# A nanobody against an ArsR-family transcriptional regulator

A glutamate stands where a loop turns into a helix on an ArsR-family transcriptional regulator from Acetobacteraceae. It offers a binder a negative charge, a short hydrocarbon stem to lean on and a backbone available for hydrogen bonding, and the nanobody studied here gathers its three CDR loops around it. All structures and outcomes below come from a structure prediction model rather than from measurement, so real binding may differ.

Target sequence: MGQSAPLTAEEDIRADMAKSILPSDDSEIELDAMMRNATLASQFLRCIANPHRLMVLCHLTHGEASVGQLERELGIRQAHLSQQLARLRQDGMVTTRRDSRTIYYSLGSEAAREVVALIYRLFCTAETGSAGGCG

Starting nanobody: QWQLVESGGGLVQAGGSLRLSCTASGFTIGFNSNGWYRQTAGNEREWVAFISLNGRTKYADSVKGRFTISRDNAKNTVYLQMNSLKPEDTAVYYCATKRFVRGEEDFYWGQGTPVTVSS

The predicted pose of the binder on its target:
């Protein structure tokens, strides 16, 4: 336990969003800060802007998966899947754990979890029973 | 592989200032919330400062008004500016990044940088 601030982290995010809902007509956005934020967000979007990487990430919203499970369930050939997983690991979009000889992947970064959950909700849950299609 | 490397610690007189740096490699620090923690001998690590994914900051009561956490995404670095240091701020300071493993929150830690504040 003794972790720290995780409850406050979620509450801080929600409080921050609540403040942004309040009427504010100021346009005192610092342009340099806007550019830095947009650059980071653009970098994040480029990490996920690929159909196979999105299929993997959406599948991982259900829990961890091995390469074999991903290959079977998504129909992506192993060599290509390994390339996509390596790309996703490079920026921490996924994390791994080892259980014996098997490596399991899961969503790793806070940004990845938030954005992929939204993408899944918008594009992958329109019809019950089709959830496996997005992954 | 993920690494967090703290630097900037050292010996400083009470009332002085230090800036700690925490540079990440193997992941993009701005895709996660980050924090600073400290630990004295024989005690548990205690939270000091937090910066959320969207940049909102929060501080432990004992450091409010004296410490400032910030993040420079272009340098992949989180900072802790420590002003008006007191002997009770003496500790090993650790950088932490919040991430998720198996769907659960997990903190990834640096190795720590010692800070000594002499009276």
């Amino acid at each position: 336990m003794g972790q720290s601030a995780p409850l406050t982290a979620e509450e801080d995010i929600r409080a921050d969003m609540a403040k942004s809902i309040l009427p504010s007509d100021d346009s005192e956005i610092e342009l340099d800060a806007m550019m830095r934020n947009a650059t980071l967000a653009s970098q994040f979007l480029r990490c996920i802007a690929n159909p196979h990487r999105l299929m993997v990430l959406c599948h991982l919203t259900h829990g961890e998966a091995s390469v074999g499970q991903l290959e079977r369930e998504l129909g992506i050939r192993q060599a290509h899947l390994s390339q996509q997983l390596a790309r996703l690991r490079q920026d921490g979009m996924v994390t791994t754990r080892r259980d014996s000889r098997t490596i399991y992947y899961s969503l790793g970064s806070e940004a990845a979890r938030e954005v992929v959950a939204l993408i899944y909700r918008l594009f992958c849950t329109a019809e019950t029973g089709s959830a496996g299609g997005c992954g | 592989q993920w690494q967090l490397v703290e630097s900037g610690g050292g010996l400083v007189q009470a009332g002085g200032s230090l800036r700690l740096s925490c540079t990440a490699s193997g992941f993009t620090i701005g895709f996660n919330s980050n924090g600073w923690y400290r630990q004295t001998a024989g005690n548990e690590r205690e939270w000091v400062a937090f910066i959320s994914l969207n940049g909102r900051t929060k501080y432990a009561d004992s450091v409010k008004g004296r410490f400032t956490i910030s993040r420079d995404n272009a340098k992949n670095t989180v900072y802790l500016q420590m002003n008006s240091l007191k002997p009770e701020d003496t500790a090993v300071y650790y950088c932490a990044t919040k991430r998720f493993v198996r769907g659960e929150e997990d903190f990834y830690w640096g190795q720590g940088t010692p800070v000594t504040v002499s009276s």

Residues are numbered sequentially along each chain, not by an antibody scheme. The glutamate is the target's Glu110. In the starting design it hydrogen-bonds to Ser33 of CDR1, lies against Leu53 of CDR2 and forms a salt bridge with Lys98 of CDR3. Nearby, the binder's Phe31 rests among target Leu40, Gln43, Phe44, Met93 and Ala111. Each round mutates the best design so far, called the reference, and is judged against it.

## Aromatic side chains beside the glutamate

Round 1 makes Phe100→Val in CDR3, and predicted affinity is about unchanged. Valine keeps the backbone hydrogen bond to target Gly108 and the contact with Arg113. As the pose shifts, it gives up Thr95 and Glu110 but settles against Gly108 and Ser109, apparently an even trade. The starting design remains the reference.

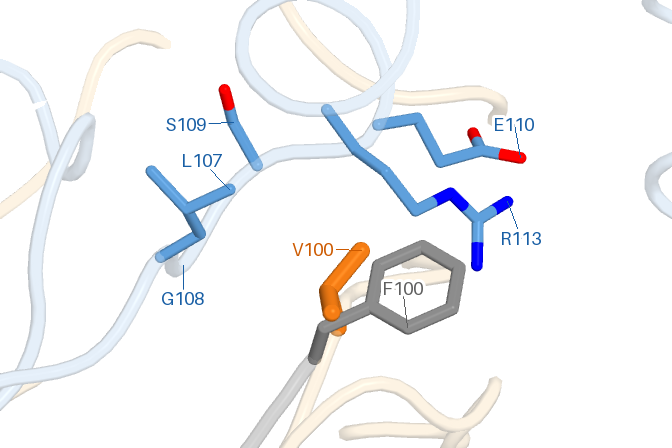
Phe100→Val, with the old side chain in gray, the new one in orange and target residues Leu107 to Glu110 and Arg113 in blue. Dashes in these pictures mark polar contacts in a single prediction; only those that persist from model to model count as bonds in the text.

In round 2, Phe31→Tyr in CDR1 leaves predicted binding much the same. The ring stays in its largely nonpolar patch, losing contact with target Gln43 while its hydroxyl bonds to the backbone of Phe44. The patch seems to tolerate the hydroxyl without rewarding it, and phenylalanine stays.

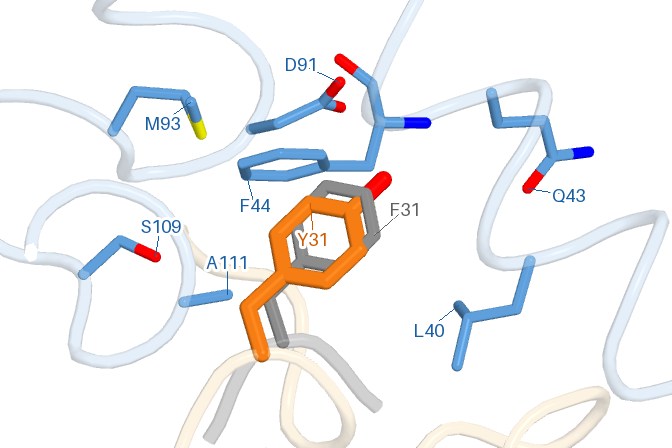
Phe31→Tyr among target Leu40, Gln43, Phe44 and Met93.

## The loops around Glu110

Round 3 combines Leu53→Arg in CDR2 with Val101→Thr and Phe107→Thr in CDR3, and predicted affinity falls sharply. The variant cannot be placed reliably on the target. In the reference, Leu53 covers target Glu110 and Ala111, while the other two residues make little or no contact. Losing that nonpolar cover may matter, although the mutations are not tested separately.

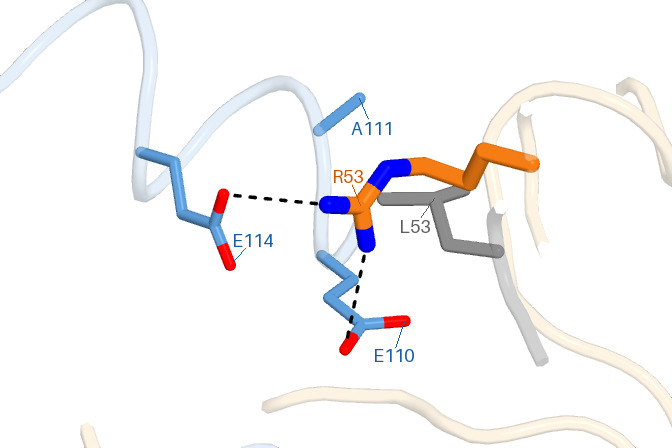
Leu53→Arg beside target Glu110, Ala111 and Glu114.

With Phe100→Met, Gly103→Ala and Glu105→Asp, all in CDR3, the round 4 variant is predicted to bind worse. Methionine only grazes target Arg113, and the backbone bonds from position 100 to Thr95 and Gly108 disappear. Neither Ala103 nor Asp105 holds a steady contact. Since valine kept the Gly108 bond at no cost, losing this backbone pairing is a likelier cause than losing the ring.

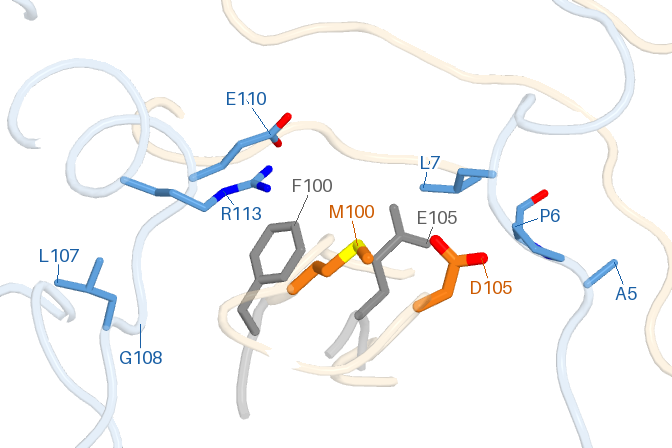
Phe100→Met and Glu105→Asp, with target residues including Leu7, Gly108, Glu110 and Arg113.

Round 5 introduces Phe31→Arg, Phe100→Ala and Gly103→Pro, which are predicted to diminish binding greatly. No dependable complex emerges. A charge replaces the ring that lay against target Leu40, Phe44 and Met93, alanine offers Arg113 little surface, and proline restricts the CDR3 backbone. Any of these could contribute.

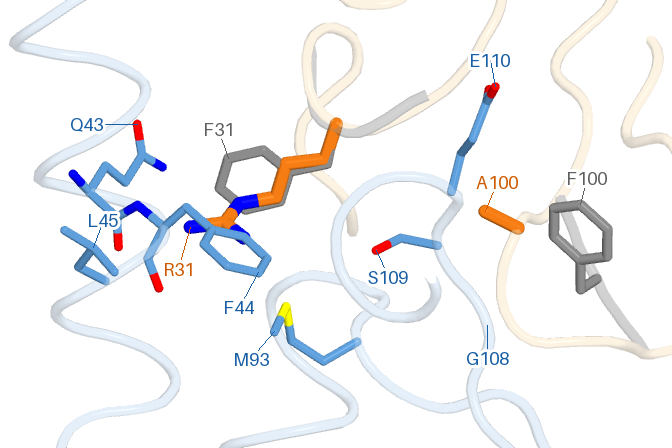
Phe31→Arg and Phe100→Ala, laid onto the reference pose near target Phe44, Met93, Gly108 and Glu110.

Round 6 tries Ser33→Tyr, Lys98→Leu and Arg102→Asn, and predicted binding is far weaker. The variant's position is uncertain, but the chemistry it gives up is clear. The small hydroxyl-bearing residue and the positive charge that paired with target Glu110 are replaced together, as is the arginine that formed a salt bridge with Glu64. Leaving these acids without their partners is a plausible cause. The starting design is still the reference.

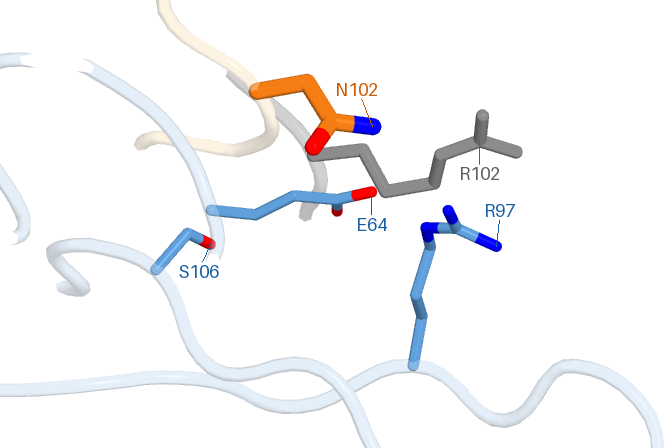
Arg102→Asn near target Glu64, Arg97 and Ser106.

## CDR3 and its neighbouring loops

In round 7, Leu53→Ile comes with Glu105→Tyr and Phe107→Arg, and predicted affinity rises. Isoleucine covers target Glu110 and Ala111 as leucine did. The two CDR3 positions, previously without steady partners, now join the interface in a shifted pose. Tyr105 lies against Glu110 and hydrogen-bonds to Glu114, while Arg107 reaches the target's N-terminal segment, bonding to the backbone of Ala5 and resting on Leu7.

Replacing an acid with a hydrogen-bond donor should suit a surface bearing two glutamates, though no mutation can be credited alone. All three are carried forward into the new reference.

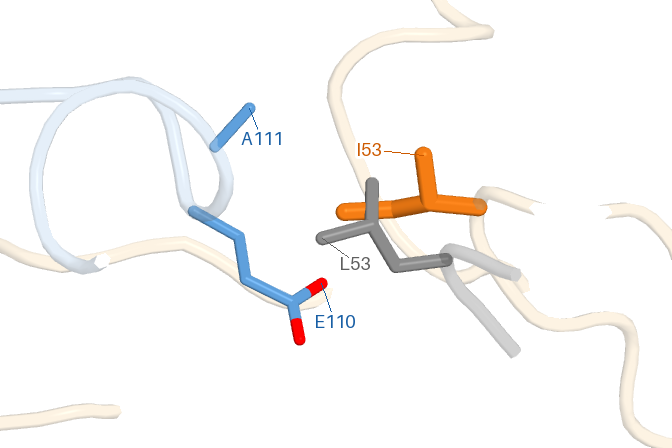
Leu53→Ile against target Glu110 and Ala111.

Round 8 makes Phe31→Met, Val101→Tyr and Arg102→Val, and the variant is predicted to bind far worse. It finds no well-defined position. Flexible methionine may fill the patch at target Phe44 less well than a flat ring. Tyrosine also adds bulk where Val101 only skimmed Thr95, Ser106 and Leu107, and valine lacks the reach that brought Arg102 to Glu64.

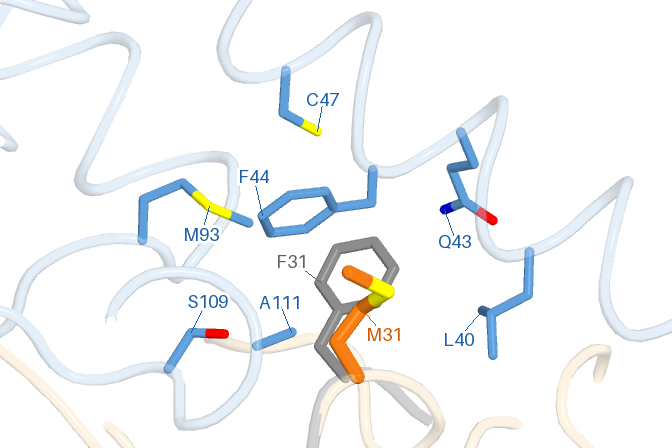
Phe31→Met, superimposed on the reference pose among target Leu40, Phe44, Cys47 and Met93.

Glu104→Gly, Tyr105→Gln and Arg107→Phe make up round 9, and predicted affinity falls steeply. The modelled complex is too uncertain to read. Glu104 had no steady partner, but Tyr105 engaged target Glu110 and Glu114, and Arg107 held Ala5 and Leu7. The result fits a useful role for those contacts, although glycine may also loosen the loop.

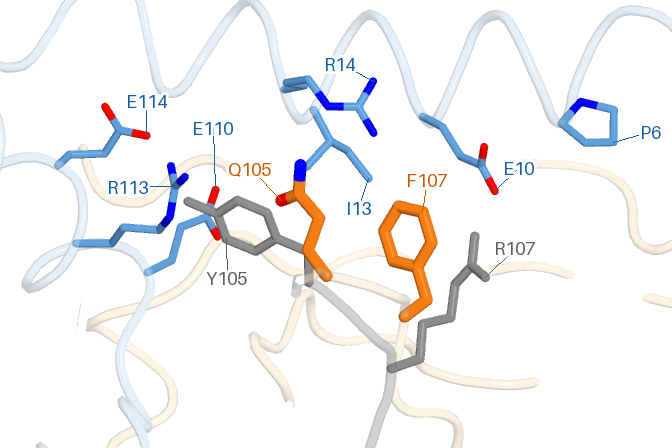
Tyr105→Gln and Arg107→Phe, with target residues including Pro6, Glu110, Arg113 and Glu114.

## CDR1 and the start of the helix

Round 10 brings Asn32→Phe, Ser33→Asp and Ile53→Leu, and predicted binding is weaker. The pose shifts, and all three positions lose their contacts with target Glu110. Phe32 lies on Gly92 and Ser109, Asp33 forms a salt bridge with Arg14, and Leu53 merely brushes Leu40 and Ala111. Leucine sat against Glu110 in the starting design, so suspicion falls on CDR1, where aspartate could repel the glutamate and phenylalanine cannot reproduce asparagine's hydrogen bond.

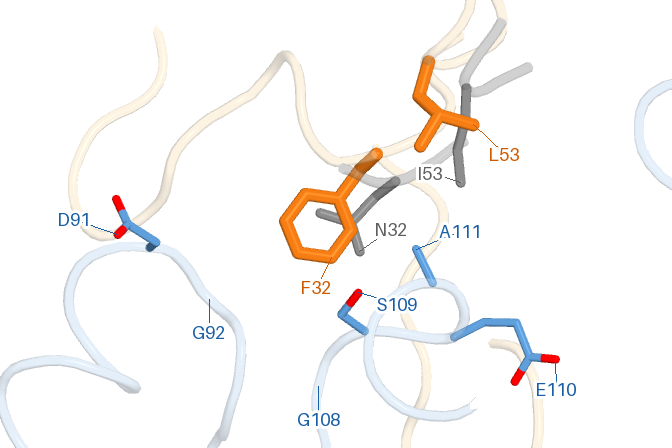
Asn32→Phe and Ile53→Leu near target Gly92, Ser109, Glu110 and Ala111.

In round 11, Phe31→Leu, Asn32→Leu and Val101→Ser are predicted to diminish binding severely. No trustworthy arrangement is found. Leucine keeps position 31 nonpolar but lacks the broad face that met target Phe44 and Met93, and at position 32 its side chain cannot bond to the Glu110 backbone. Val101 made only glancing contact, so the CDR1 changes seem the likelier cause.

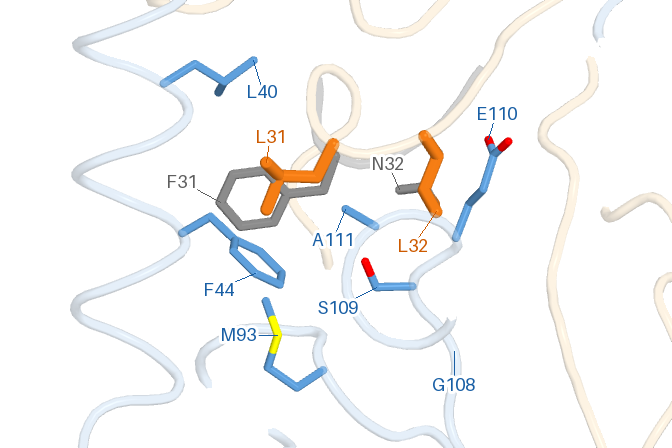
Phe31→Leu and Asn32→Leu, laid onto the reference pose beside target Phe44, Met93, Ser109 and Glu110.

Round 12 joins Phe27→Val and Ser33→Arg in CDR1 to Phe50→Val in CDR2, and predicted binding is much weaker. Arg33 looks well supplied, with salt bridges to target Asp16 and Glu110 and contacts at Pro6 and Leu7, while position 27 stays marginal. However, the pose shifts, position 50 exchanges Ala9 and Glu10 for Pro6, and the binder's Phe100 loses its backbone bond to Gly108. The new charge pairs apparently do not repay that disruption.

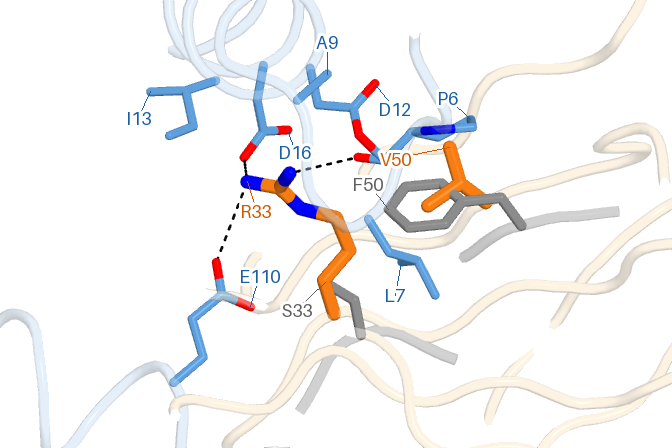
Ser33→Arg and Phe50→Val, with target residues including Pro6, Leu7, Asp16 and Glu110.

With Gly30→Leu, Ser33→Leu and Arg107→Pro in round 13, predicted affinity falls a long way. The variant has no reliable placement. Leucine at position 33 has no hydroxyl for target Glu110, and proline removes the long side chain that reached Ala5 and Leu7. Added bulk at position 30, close to Leu40, may also strain CDR1. The round 7 design remains the reference.

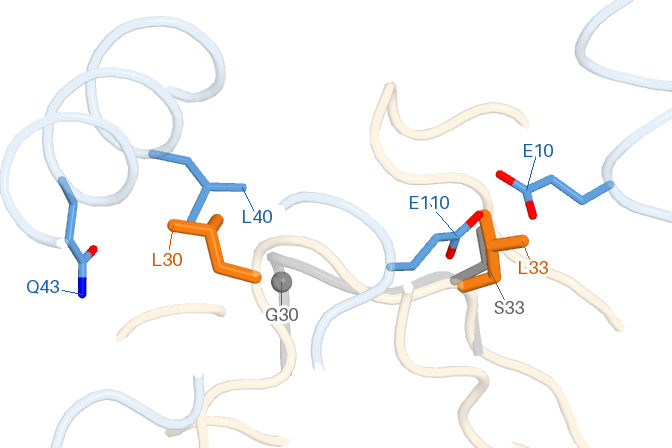
Ser33→Leu and Gly30→Leu, superimposed on the reference pose with target Glu10, Leu40, Gln43 and Glu110.

## The rim of the interface

Round 14 tests Gly26→Gln in CDR1, and predicted affinity holds about level. Glycine lightly touched target Arg89 and Gly92, and glutamine extends that loose contact to Gln90 and Asp91 without forming anything firm. The mutation is not kept.

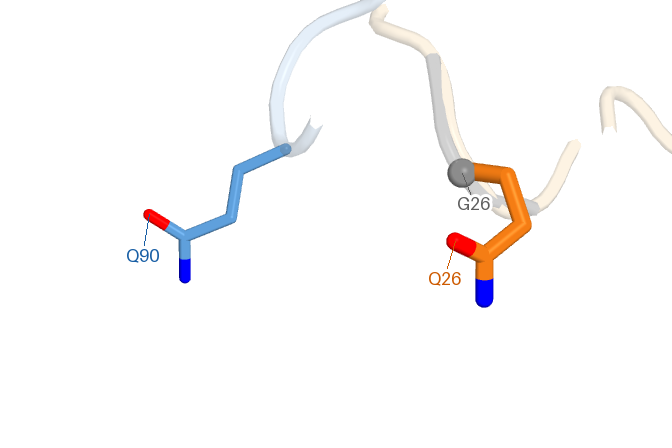
Gly26→Gln beside target Gln90.

In round 15, Gly26→Asn and the CDR2 mutations Ser52→Arg and Lys58→Arg are together predicted to boost binding. Their contacts do not explain the gain. Asn26 remains peripheral, Arg52 only grazes target Asp16, and Arg58 loses the lysine's salt bridge to Asp12 and its contact with Ile13. The pose shifts, and the backbone of the binder's Phe31 gains a hydrogen bond to Ser109, so the benefit may be indirect. This variant becomes the reference.

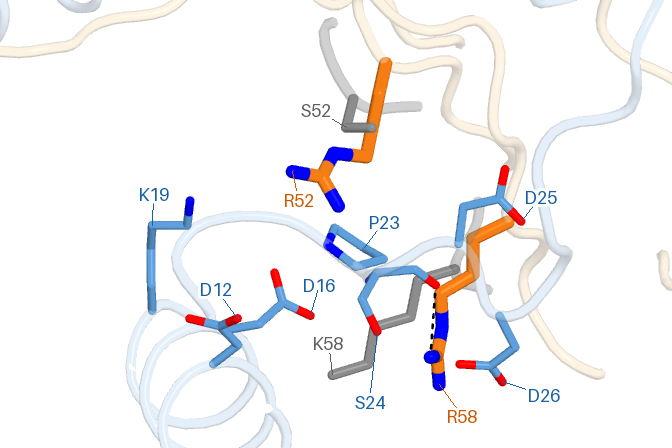
Ser52→Arg and Lys58→Arg, with target residues including Asp12, Asp16, Lys19 and Asp26.

## CDR3 at the Gly108 loop

Round 16 applies Phe100→Val to this reference, and predicted binding is stronger. Valine gives up the ring's contacts with target Thr61 and Leu107, keeps the Gly108 backbone bond, and fits against Gly108 and Arg113. In the shifted pose, the backbone of the binder's Gly103 bonds to Arg113, and its framework Trp2 meets target Gly92.

The same mutation was neutral in round 1, so its value depends on the rest of the design. A smaller side chain may let the altered CDR3 settle more favorably. Valine is kept.

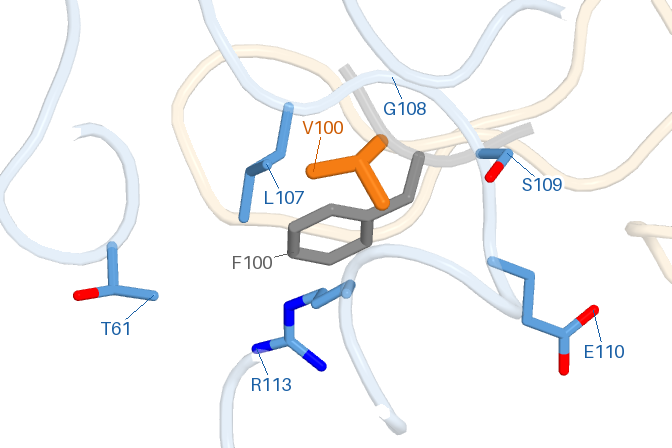
Phe100→Val among target Thr61, Leu107, Gly108 and Arg113.

## The assembled interface

The round 16 design is the best overall and is predicted to bind far better than the start. It carries Gly26→Asn, Ser52→Arg, Leu53→Ile, Lys58→Arg, Phe100→Val, Glu105→Tyr and Phe107→Arg.

Final nanobody: QWQLVESGGGLVQAGGSLRLSCTASNFTIGFNSNGWYRQTAGNEREWVAFIRINGRTRYADSVKGRFTISRDNAKNTVYLQMNSLKPEDTAVYYCATKRVVRGEYDRYWGQGTPVTVSS

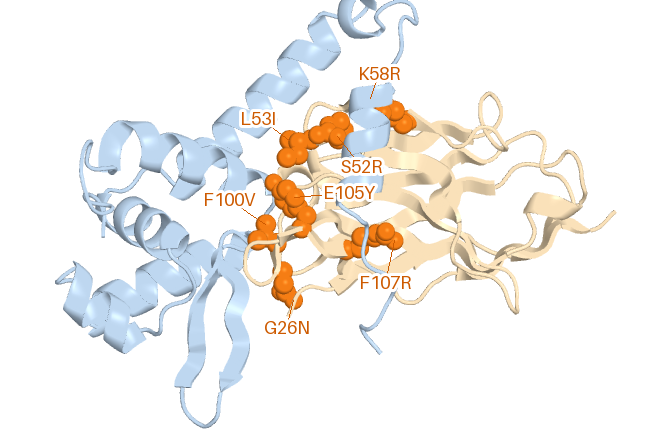
The whole final complex, with the target in pale blue, the binder in pale orange and the side chains that differ from the start as orange spheres.

The predictions favor a binder that surrounds target Glu110 with complementary groups: Asn32 bonding to its backbone, Ser33 supplying a small hydroxyl, Lys98 countering its charge and an aliphatic residue at position 53 covering it. Position 31 is best aromatic, with phenylalanine or tyrosine on the target's Leu40, Phe44 and Met93 patch. Position 100 should preserve the backbone bond to Gly108, and compact valine is enough.

Around this core, the favored design has Tyr105 bonding to target Glu114, and arginines facing the target's acids. In the final model, the binder's Arg56, Arg58 and Arg107 pair with Asp26, Asp16 and Glu11, respectively.

The predictions disfavor variants that lose the ring at position 31, put bulk or charge at position 33, or strip the polar side chains from positions 32, 98 and 107. These warnings come from combined mutations, so they argue more firmly for keeping the network intact than for any single residue in it.